# Sequence changes in a minibinder against a sensor histidine kinase

The target is a sensor histidine kinase from Acidipropionibacterium jensenii, possibly a single domain of it.

Target sequence: MVGLRDAVSQVRALAEGGAPPVLVTDGLGAALAHLVRPLDVVTQTRLPERRHSAEVEETAFFVASEAIANAVKHAGADHIEIAVEETGSVLTVIVTDDGVGGADLRLGTGLRGITERVAAFGGLLVVREARPRGTVVEASLPCG

Starting binder: LVERTELEGNLVYVFFKDGTIIGYQIIKEEDGKYTFRPSNVIVGEDDVEDLISRVRLRYDPEKNEVTYEEL

Co-folded model of the target and the binder:
């Protein structure tokens, strides 16, 4: 059946194919659920509370897709969590894994695509260590 | 304070000695001046906002080079 490398390929193929119809029709939460359904290691811990503009939802979906793919490909994680939060006029996508962190983040893994997309959107990407191990990728996107 | 900088496309990465890496988007303003907006951060040991406040960047478009000044 599908291994982790095959799962990474499937996630990247979906992200490269543009916004899925479910994102447009049913919003970010539904799109993320669809994305992660074939991935046993991923759990959504917090859902978007409302719809946002197409541009915001598409950017948030892209960030989550790429961060999950990177976590699967590079971290060897047993578990990945996704949270979407809104505070003020900022929508924040948080992807946390329990894999290896540190050096992979500095070697130009897959973060360049996320970095460029978040920068172009006027947002902020923060990457830090998770405790007791792993990585937190946090993207803040203006949504007002 | 700063270990080195690295220019990648329209982003300049500042590598701080504490392990922090901050990528700044280089923005050409309408008046022709360049500003720098933090767009991505790999968090190290020190406080990120403090590190941002302690470095001033300059961009030379003719040489495609970034220099910095510690504040």
């Amino acid at each position: 059946m599908v291994g982790l490398r095959d799962a990474v390929s499937q996630v990247r193929a979906l992200a490269e194919g543009g916004a899925p119809p479910v994102l447009v029709t049913d919003g970010l939460g539904a799109a993320l659920a669809h994305l992660v359904r074939p991935l046993d290691v991923v759990t959504q811990t917090r859902l978007p509370e409302r719809r946002h503009s197409a541009e915001v939802e598409e950017t948030a979906f892209f960030v989550a897709s790429e961060a999950i793919a990177n976590a699967v490909k590079h971290a060897g994680a047993d578990h990945i969590e996704i949270a979407v939060e809104e505070t003020g006029s900022v929508l924040t996508v948080i992807v946390t894994d329990d894999g290896v962190g540190g050096a992979d983040l500095r070697l130009g893994t897959g973060l360049r695509g996320i970095t460029e997309r978040v920068a172009a959107f006027g947002g902020l990407l923060v990457v830090r260590e998770a405790r007791p191990r792993g990585t937190v990728v946090e993207a803040s996107l203006p949504c007002g | 304070l700063v270990e080195r900088t690295e220019l990648e496309g329209n982003l300049v990465y500042v590598f701080f000695k504490d392990g922090t890496i901050i990528g700044y988007q280089i923005i050409k303003e309408e008046d022709g001046k360049y500003t720098f907006r933090p767009s991505n951060v790999i968090v190290g040991e020190d406080d990120v906002e403090d590190l941002i406040s302690r470095v001033r960047l300059r961009y030379d478009p003719e040489k495609n080079e970034v220099t910095y000044e510690e504040l």

All structures and binding effects described here are computed rather than measured.

## V to F at position 41

Binder V41, on strand 4, forms backbone hydrogen bonds with target L125 and V127. Predicted binding worsens with F here. The mutant cannot be placed reliably on the target, perhaps because the ring fits poorly beside the paired strands. The starting design remains the incumbent, the best design so far.

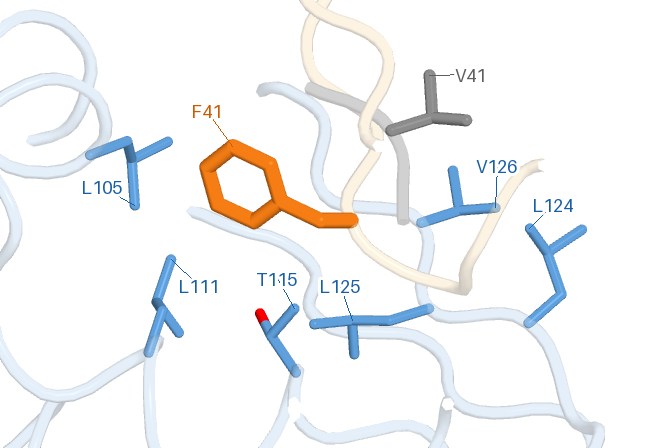
V to F at position 41, overlaid on the incumbent's pose near target L124, L125 and V126, with the old side chain gray, the new one orange and target residues blue. The close-ups each come from a single predicted structure, whose polar contacts are dashed; the discussion ignores those that don't recur across predictions.

## N to E at position 40

Binder N40, on strand 4, rests against target T115 and L125. The computed effect of E is about neutral for binding. E40 keeps T115 and trades L125 for target R106, while binder E8 loses its salt bridge to target R112. Gains and losses may cancel, and the change is not kept.

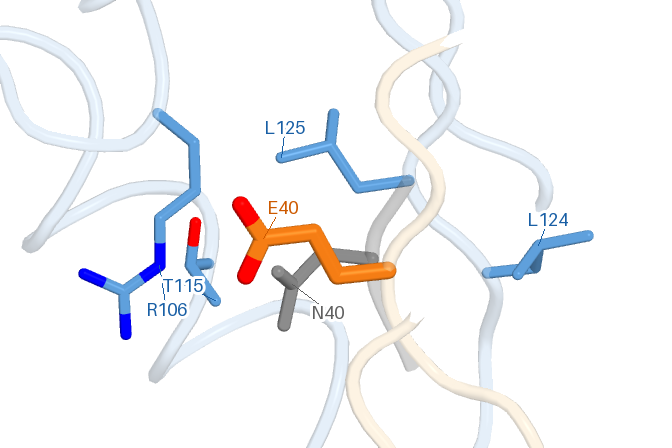
N to E at position 40, with target R106, T115, L124 and L125.

## V to L at position 41

L replaces binder V41, whose backbone pairs with target L125 and V127. The prediction is that this may render the binder less potent at binding than the incumbent. No dependable pose emerges, and V stays. Leucine is also hydrophobic but lacks valine's β-branching, which may help hold the strand extended.

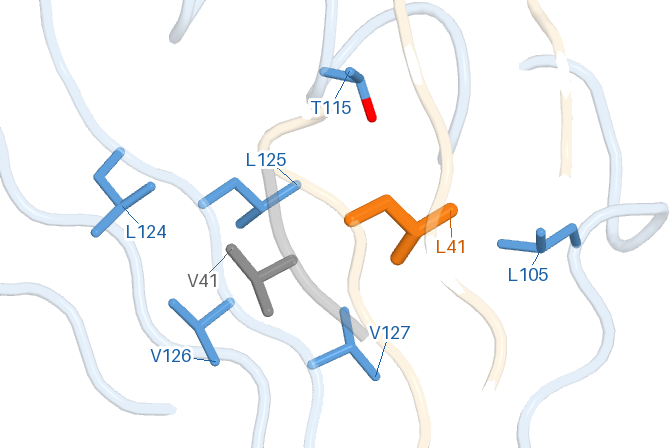
V to L at position 41, with target L124 through V127.

## S to V at position 39

Binder S39, on strand 4, touches target A119 and pairs with the backbone of target L125. For the V mutant, the modelled interface binds far better, making it the incumbent.

V39 keeps the same partners. Elsewhere, binder E6 gains a salt bridge to target R112, binder L11 meets target E116, binder E8 approaches the like charge of E116, and binder N40 leaves L125. Valine probably suits the nonpolar A119 and the strand conformation better than serine does.

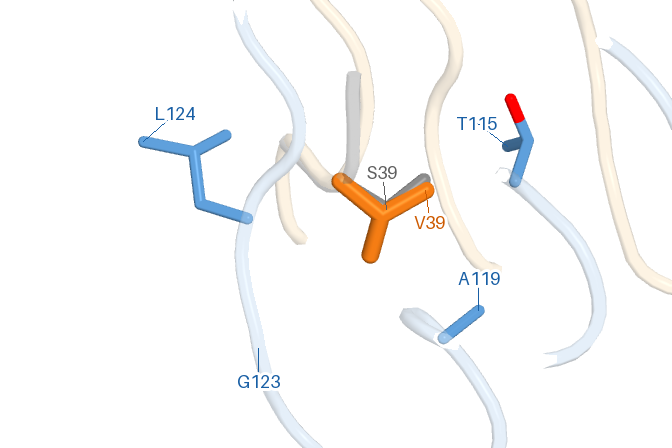
S to V at position 39, with target T115, A119, G123 and L124.

## V to F at position 41, alongside V39

F again replaces binder V41, the backbone partner of target L125 and V127, now in the new incumbent. It seems from the prediction that this mutant binds far less strongly. It has no reliable pose, suggesting that V39 does not make the ring acceptable, and V41 stays.

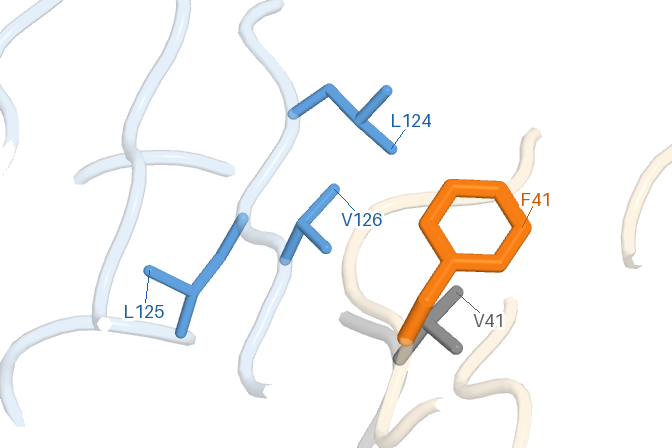
V to F at position 41, with target L124, L125 and V126.

## R to E at position 37

Binder R37, on strand 4, hydrogen bonds to the backbone of target A119, G122 and G123 and lies against G122. Predicted binding worsens sharply with E, and the change is dropped. The model settles on no pose. Arginine probably serves carbonyl oxygens exposed where the target helix ends, which a carboxylate would repel.

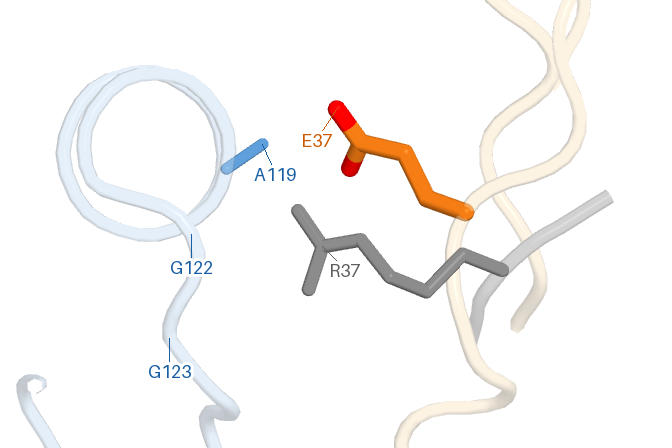
R to E at position 37, overlaid on the incumbent's pose near target A119, G122 and G123.

## R to K at position 37

K retains the positive charge of binder R37 beside target A119, G122 and G123. The computed effect is strongly unfavorable for binding, so R stays. The mutant's placement is uncertain. Charge alone appears insufficient, perhaps because lysine lacks arginine's broad, planar array of hydrogen bond donors.

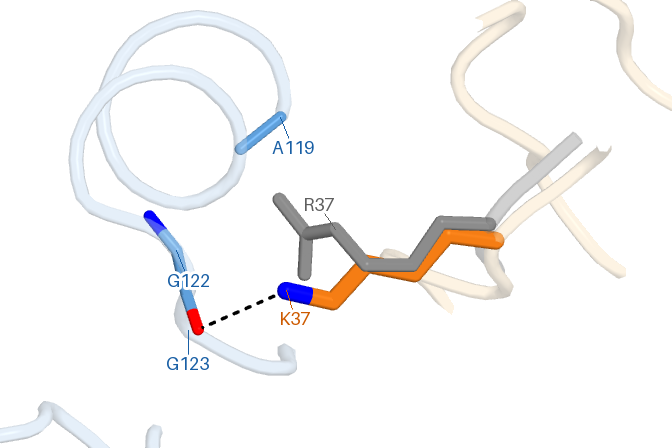
R to K at position 37, with target A119, G122 and G123.

## R to Q at position 37

Q puts a neutral amide where binder R37 meets the target backbone around G122. By prediction, it may render the binder far less potent at binding than the incumbent, which stands. No trustworthy complex results. Glutamine can donate hydrogen bonds, so the site seems to need arginine's reach, shape and charge together.

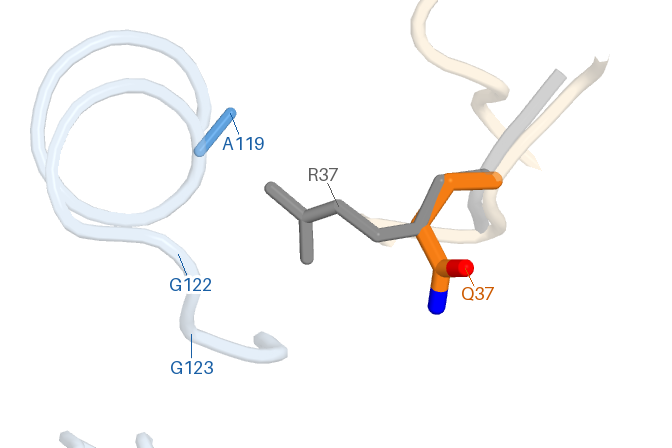
R to Q at position 37, with target A119, G122 and G123.

## N to G at position 40, V to E at position 43 and K to T at position 63

In the incumbent, binder N40 hydrogen bonds to target T115. Binder loop residue V43 pairs with the backbone of target V127 and touches target R128, while K63, in another binder loop, has no lasting contact. For this mutant, the modelled interface binds better, and all three changes are carried forward.

G40 only grazes target T115, L124 and L125, E43 adds target V126 to the existing contacts, and T63 remains unengaged. Binder E8 is no longer near target E116, and hydrogen bonds from binder Q25 to target A119 and binder R37 to target G122 disappear. An acid near R128 may help, although no salt bridge is seen and this mutant cannot separate the changes.

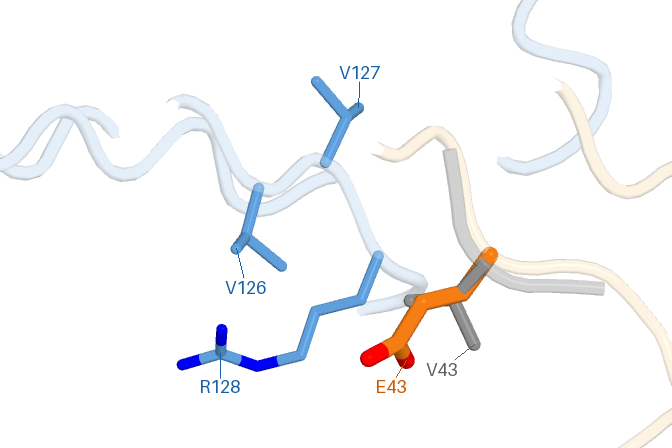
V to E at position 43, with target V126, V127 and R128.

## E to Q at position 6, I to Y at position 21 and I to M at position 42

Binder E6, on strand 1, forms a salt bridge with target R112. Binder I21, on strand 3, touches target L107, and binder I42, on strand 4, touches target R106, L107 and V127. In the model, the mutant seems to bind far less strongly than the incumbent, and it is set aside.

Q6 loses the bridge, Y21 shifts to R106, and M42 meets target L105 and V127. Binder L11 and Y13 leave target E116 and T115, respectively, although binder R37 gains hydrogen bonds to the target backbone and binder V41 reaches target V126. The lost charge pair and the lost packing on L107 could both contribute.

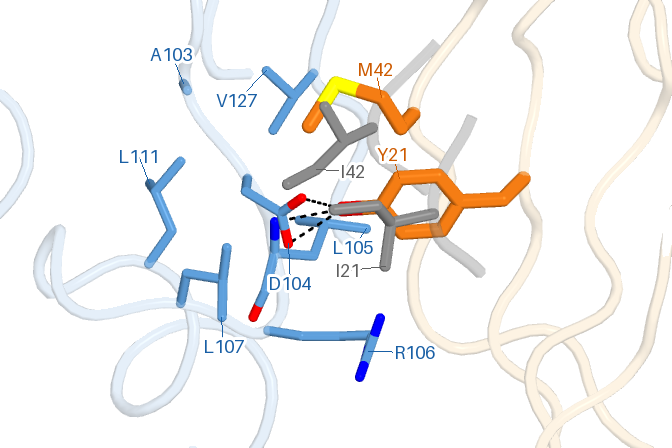
I to M at position 42 and I to Y at position 21, with target L105, R106, L107 and V127.

## E to V at position 8

Binder E8, on strand 1, also forms a salt bridge with target R112. Predicted binding worsens greatly with V, so E stays. The mutant finds no convincing pose. Valine's preference for strands apparently cannot make up for the missing charge.

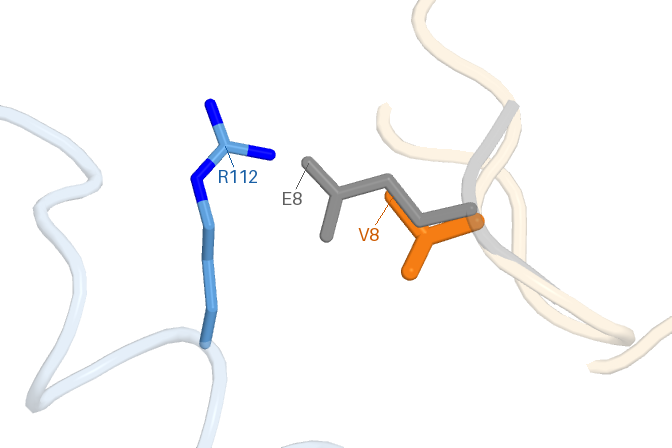
E to V at position 8, overlaid on the incumbent's pose near target R112.

## I to V at position 21

This change shortens binder I21, which lies against target L107. The computed effect is unfavorable for binding, and I is retained. V21 touches target L105 instead, suggesting that isoleucine's length and shape are a better match for L107.

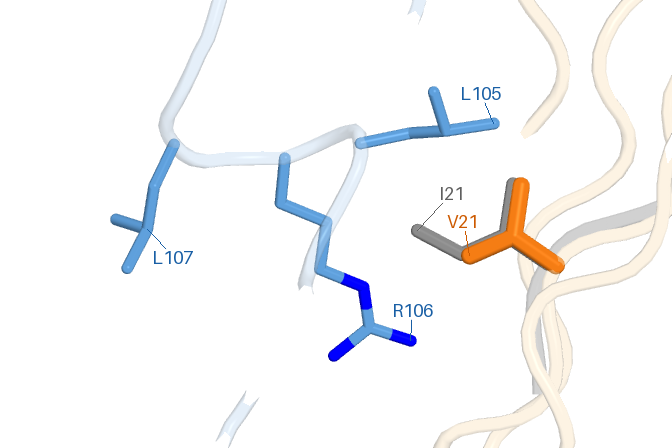
I to V at position 21, with target L105, R106 and L107.

## E to A at position 8

A removes the carboxylate that pairs binder E8 with target R112. This is predicted to render the binder far less potent at binding, and the incumbent stands. The pose is again unresolved. Since alanine and valine both fare poorly, the lost salt bridge is a likelier cause than crowding.

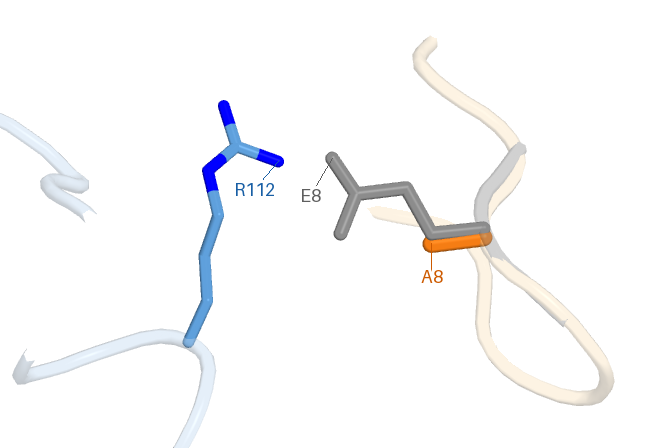
E to A at position 8, overlaid on the incumbent's pose near target R112.

## V to W at position 41

W replaces binder V41 in the stretch paired with target L125 and V127. For this mutant, the modelled interface binds worse, so V stays. W41 keeps the backbone bonds and adds packing against target L124 and V126, so the contacts do not explain the loss. Like F and L, however, W lacks the β-branching that may steady this strand.

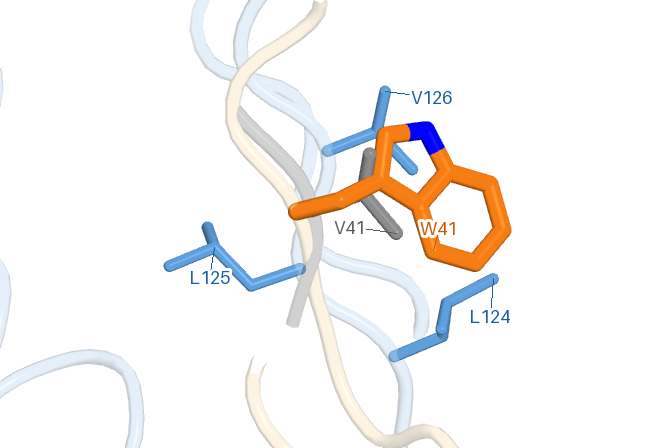
V to W at position 41, with target L124, L125 and V126.

## E to W at position 43

Binder E43 lies against target V126 and R128 and pairs with the backbone of target V127. The prediction suggests that the W mutant binds less strongly than the incumbent, and it is not kept. W43 retains V127 and R128, leaves V126, and reaches target L105 and E129. The added surface may not repay the loss of an acid near R128.

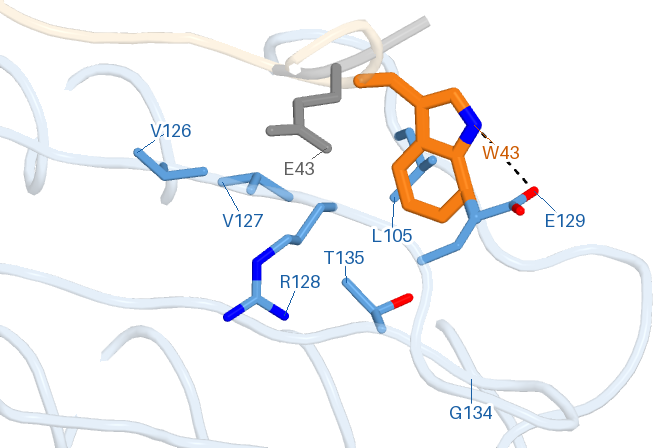
E to W at position 43, with target L105 and V126 through E129.

## E to Q at position 43

Q preserves the size of binder E43, which contacts target V126, V127 and R128, but removes its charge. Predicted binding worsens, and E stays. Q43 holds V127 and R128 but loses V126, while binder R37 gains hydrogen bonds to the backbone of target G122 and G123. As with W, the missing charge or V126 contact may be responsible.

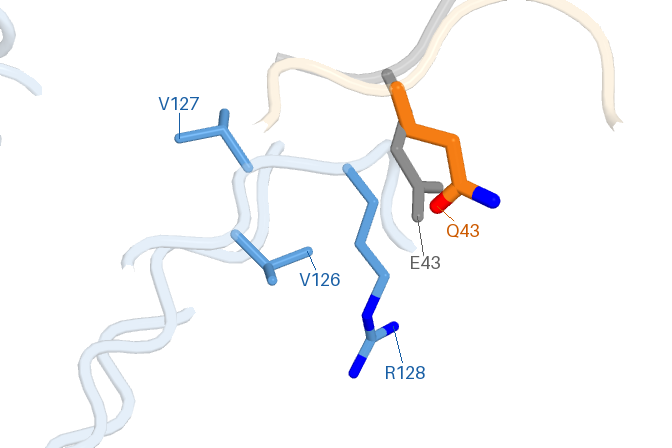
E to Q at position 43, with target V126, V127 and R128.

## N to D at position 10, F to Y at position 15 and E to P at position 43

Binder loop residue N10 has no persistent contact, binder F15 on strand 2 brushes target L107 and R112, and binder E43 engages target V126 through R128. The computed effect of the combination is strongly unfavorable for binding, and it is dropped. No reliable pose is obtained. Proline lacks a backbone NH and could disrupt pairing with V127, but the other changes may also contribute.

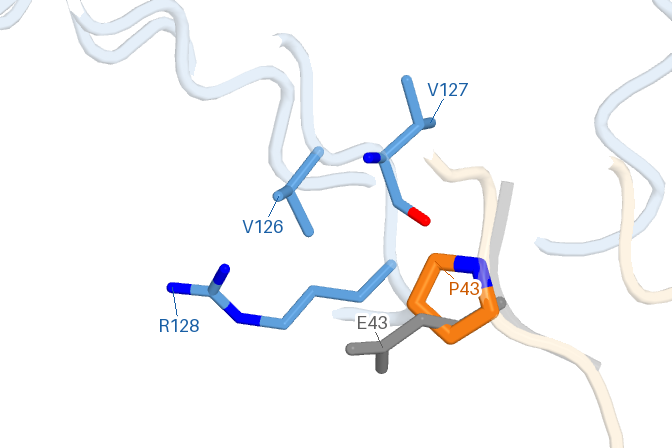
E to P at position 43, overlaid on the incumbent's pose near target V126, V127 and R128.

## G to M at position 40

Binder G40 makes only glancing contact with target T115, L124 and L125. By prediction, M may render the binder more potent at binding, and the mutant becomes the incumbent. M40 settles against target L107, T115 and L125, while binder E8 again lies near target E116. The flexible, nonpolar side chain probably fills space that glycine leaves empty.

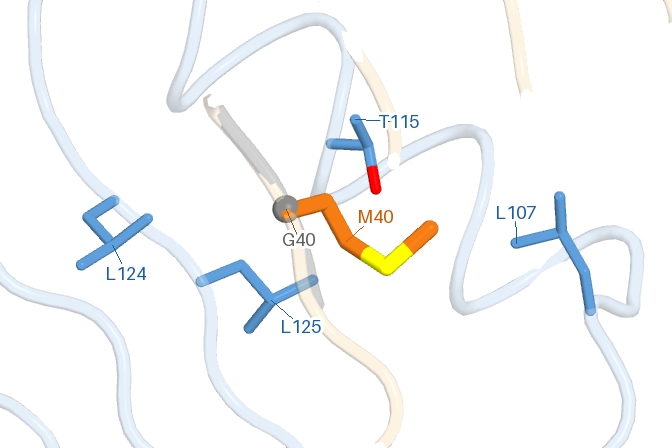
G to M at position 40, with target L107, T115, L124 and L125.

## Final design and target preferences

The best design overall carries V39, M40, E43 and T63. It has a confidently modelled interface and is predicted to bind far better than the start.

Final binder: LVERTELEGNLVYVFFKDGTIIGYQIIKEEDGKYTFRPVMVIEGEDDVEDLISRVRLRYDPETNEVTYEEL

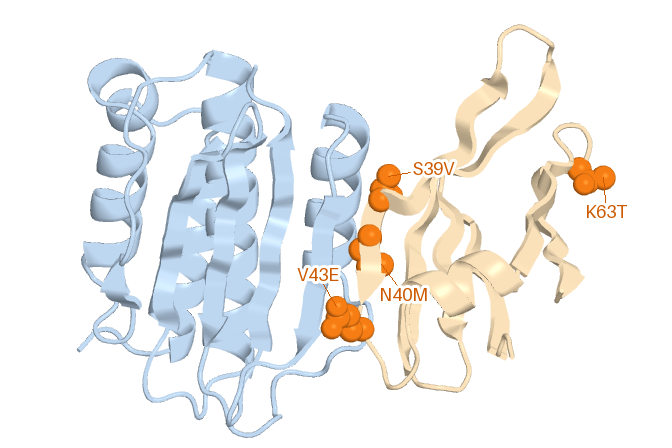
The final complex, with the target pale blue, the binder pale orange and side chains that differ from the start as orange spheres.

The predictions favor a binder strand that pairs with target L125 and V127 through the backbone of positions 39, 41 and 43. Valine is preferred over serine at 39 and over F, L or W at 41. Between them, methionine at 40 supplies nonpolar packing against target L107, T115 and L125. Binder Y13, I21 and I42 also cover L107, though only I21 is tested alone.

Around this core, the predictions favor arginine at binder position 37 for the target backbone near A119, glutamate at 8 and probably 6 for target R112, and glutamate at 43 beside target R128. Binder position 63 shows no interface role. They disfavor replacing binder R37, even with lysine, removing the acid at 8 or 43, shortening 21, enlarging 41 and, less certainly, placing proline at 43.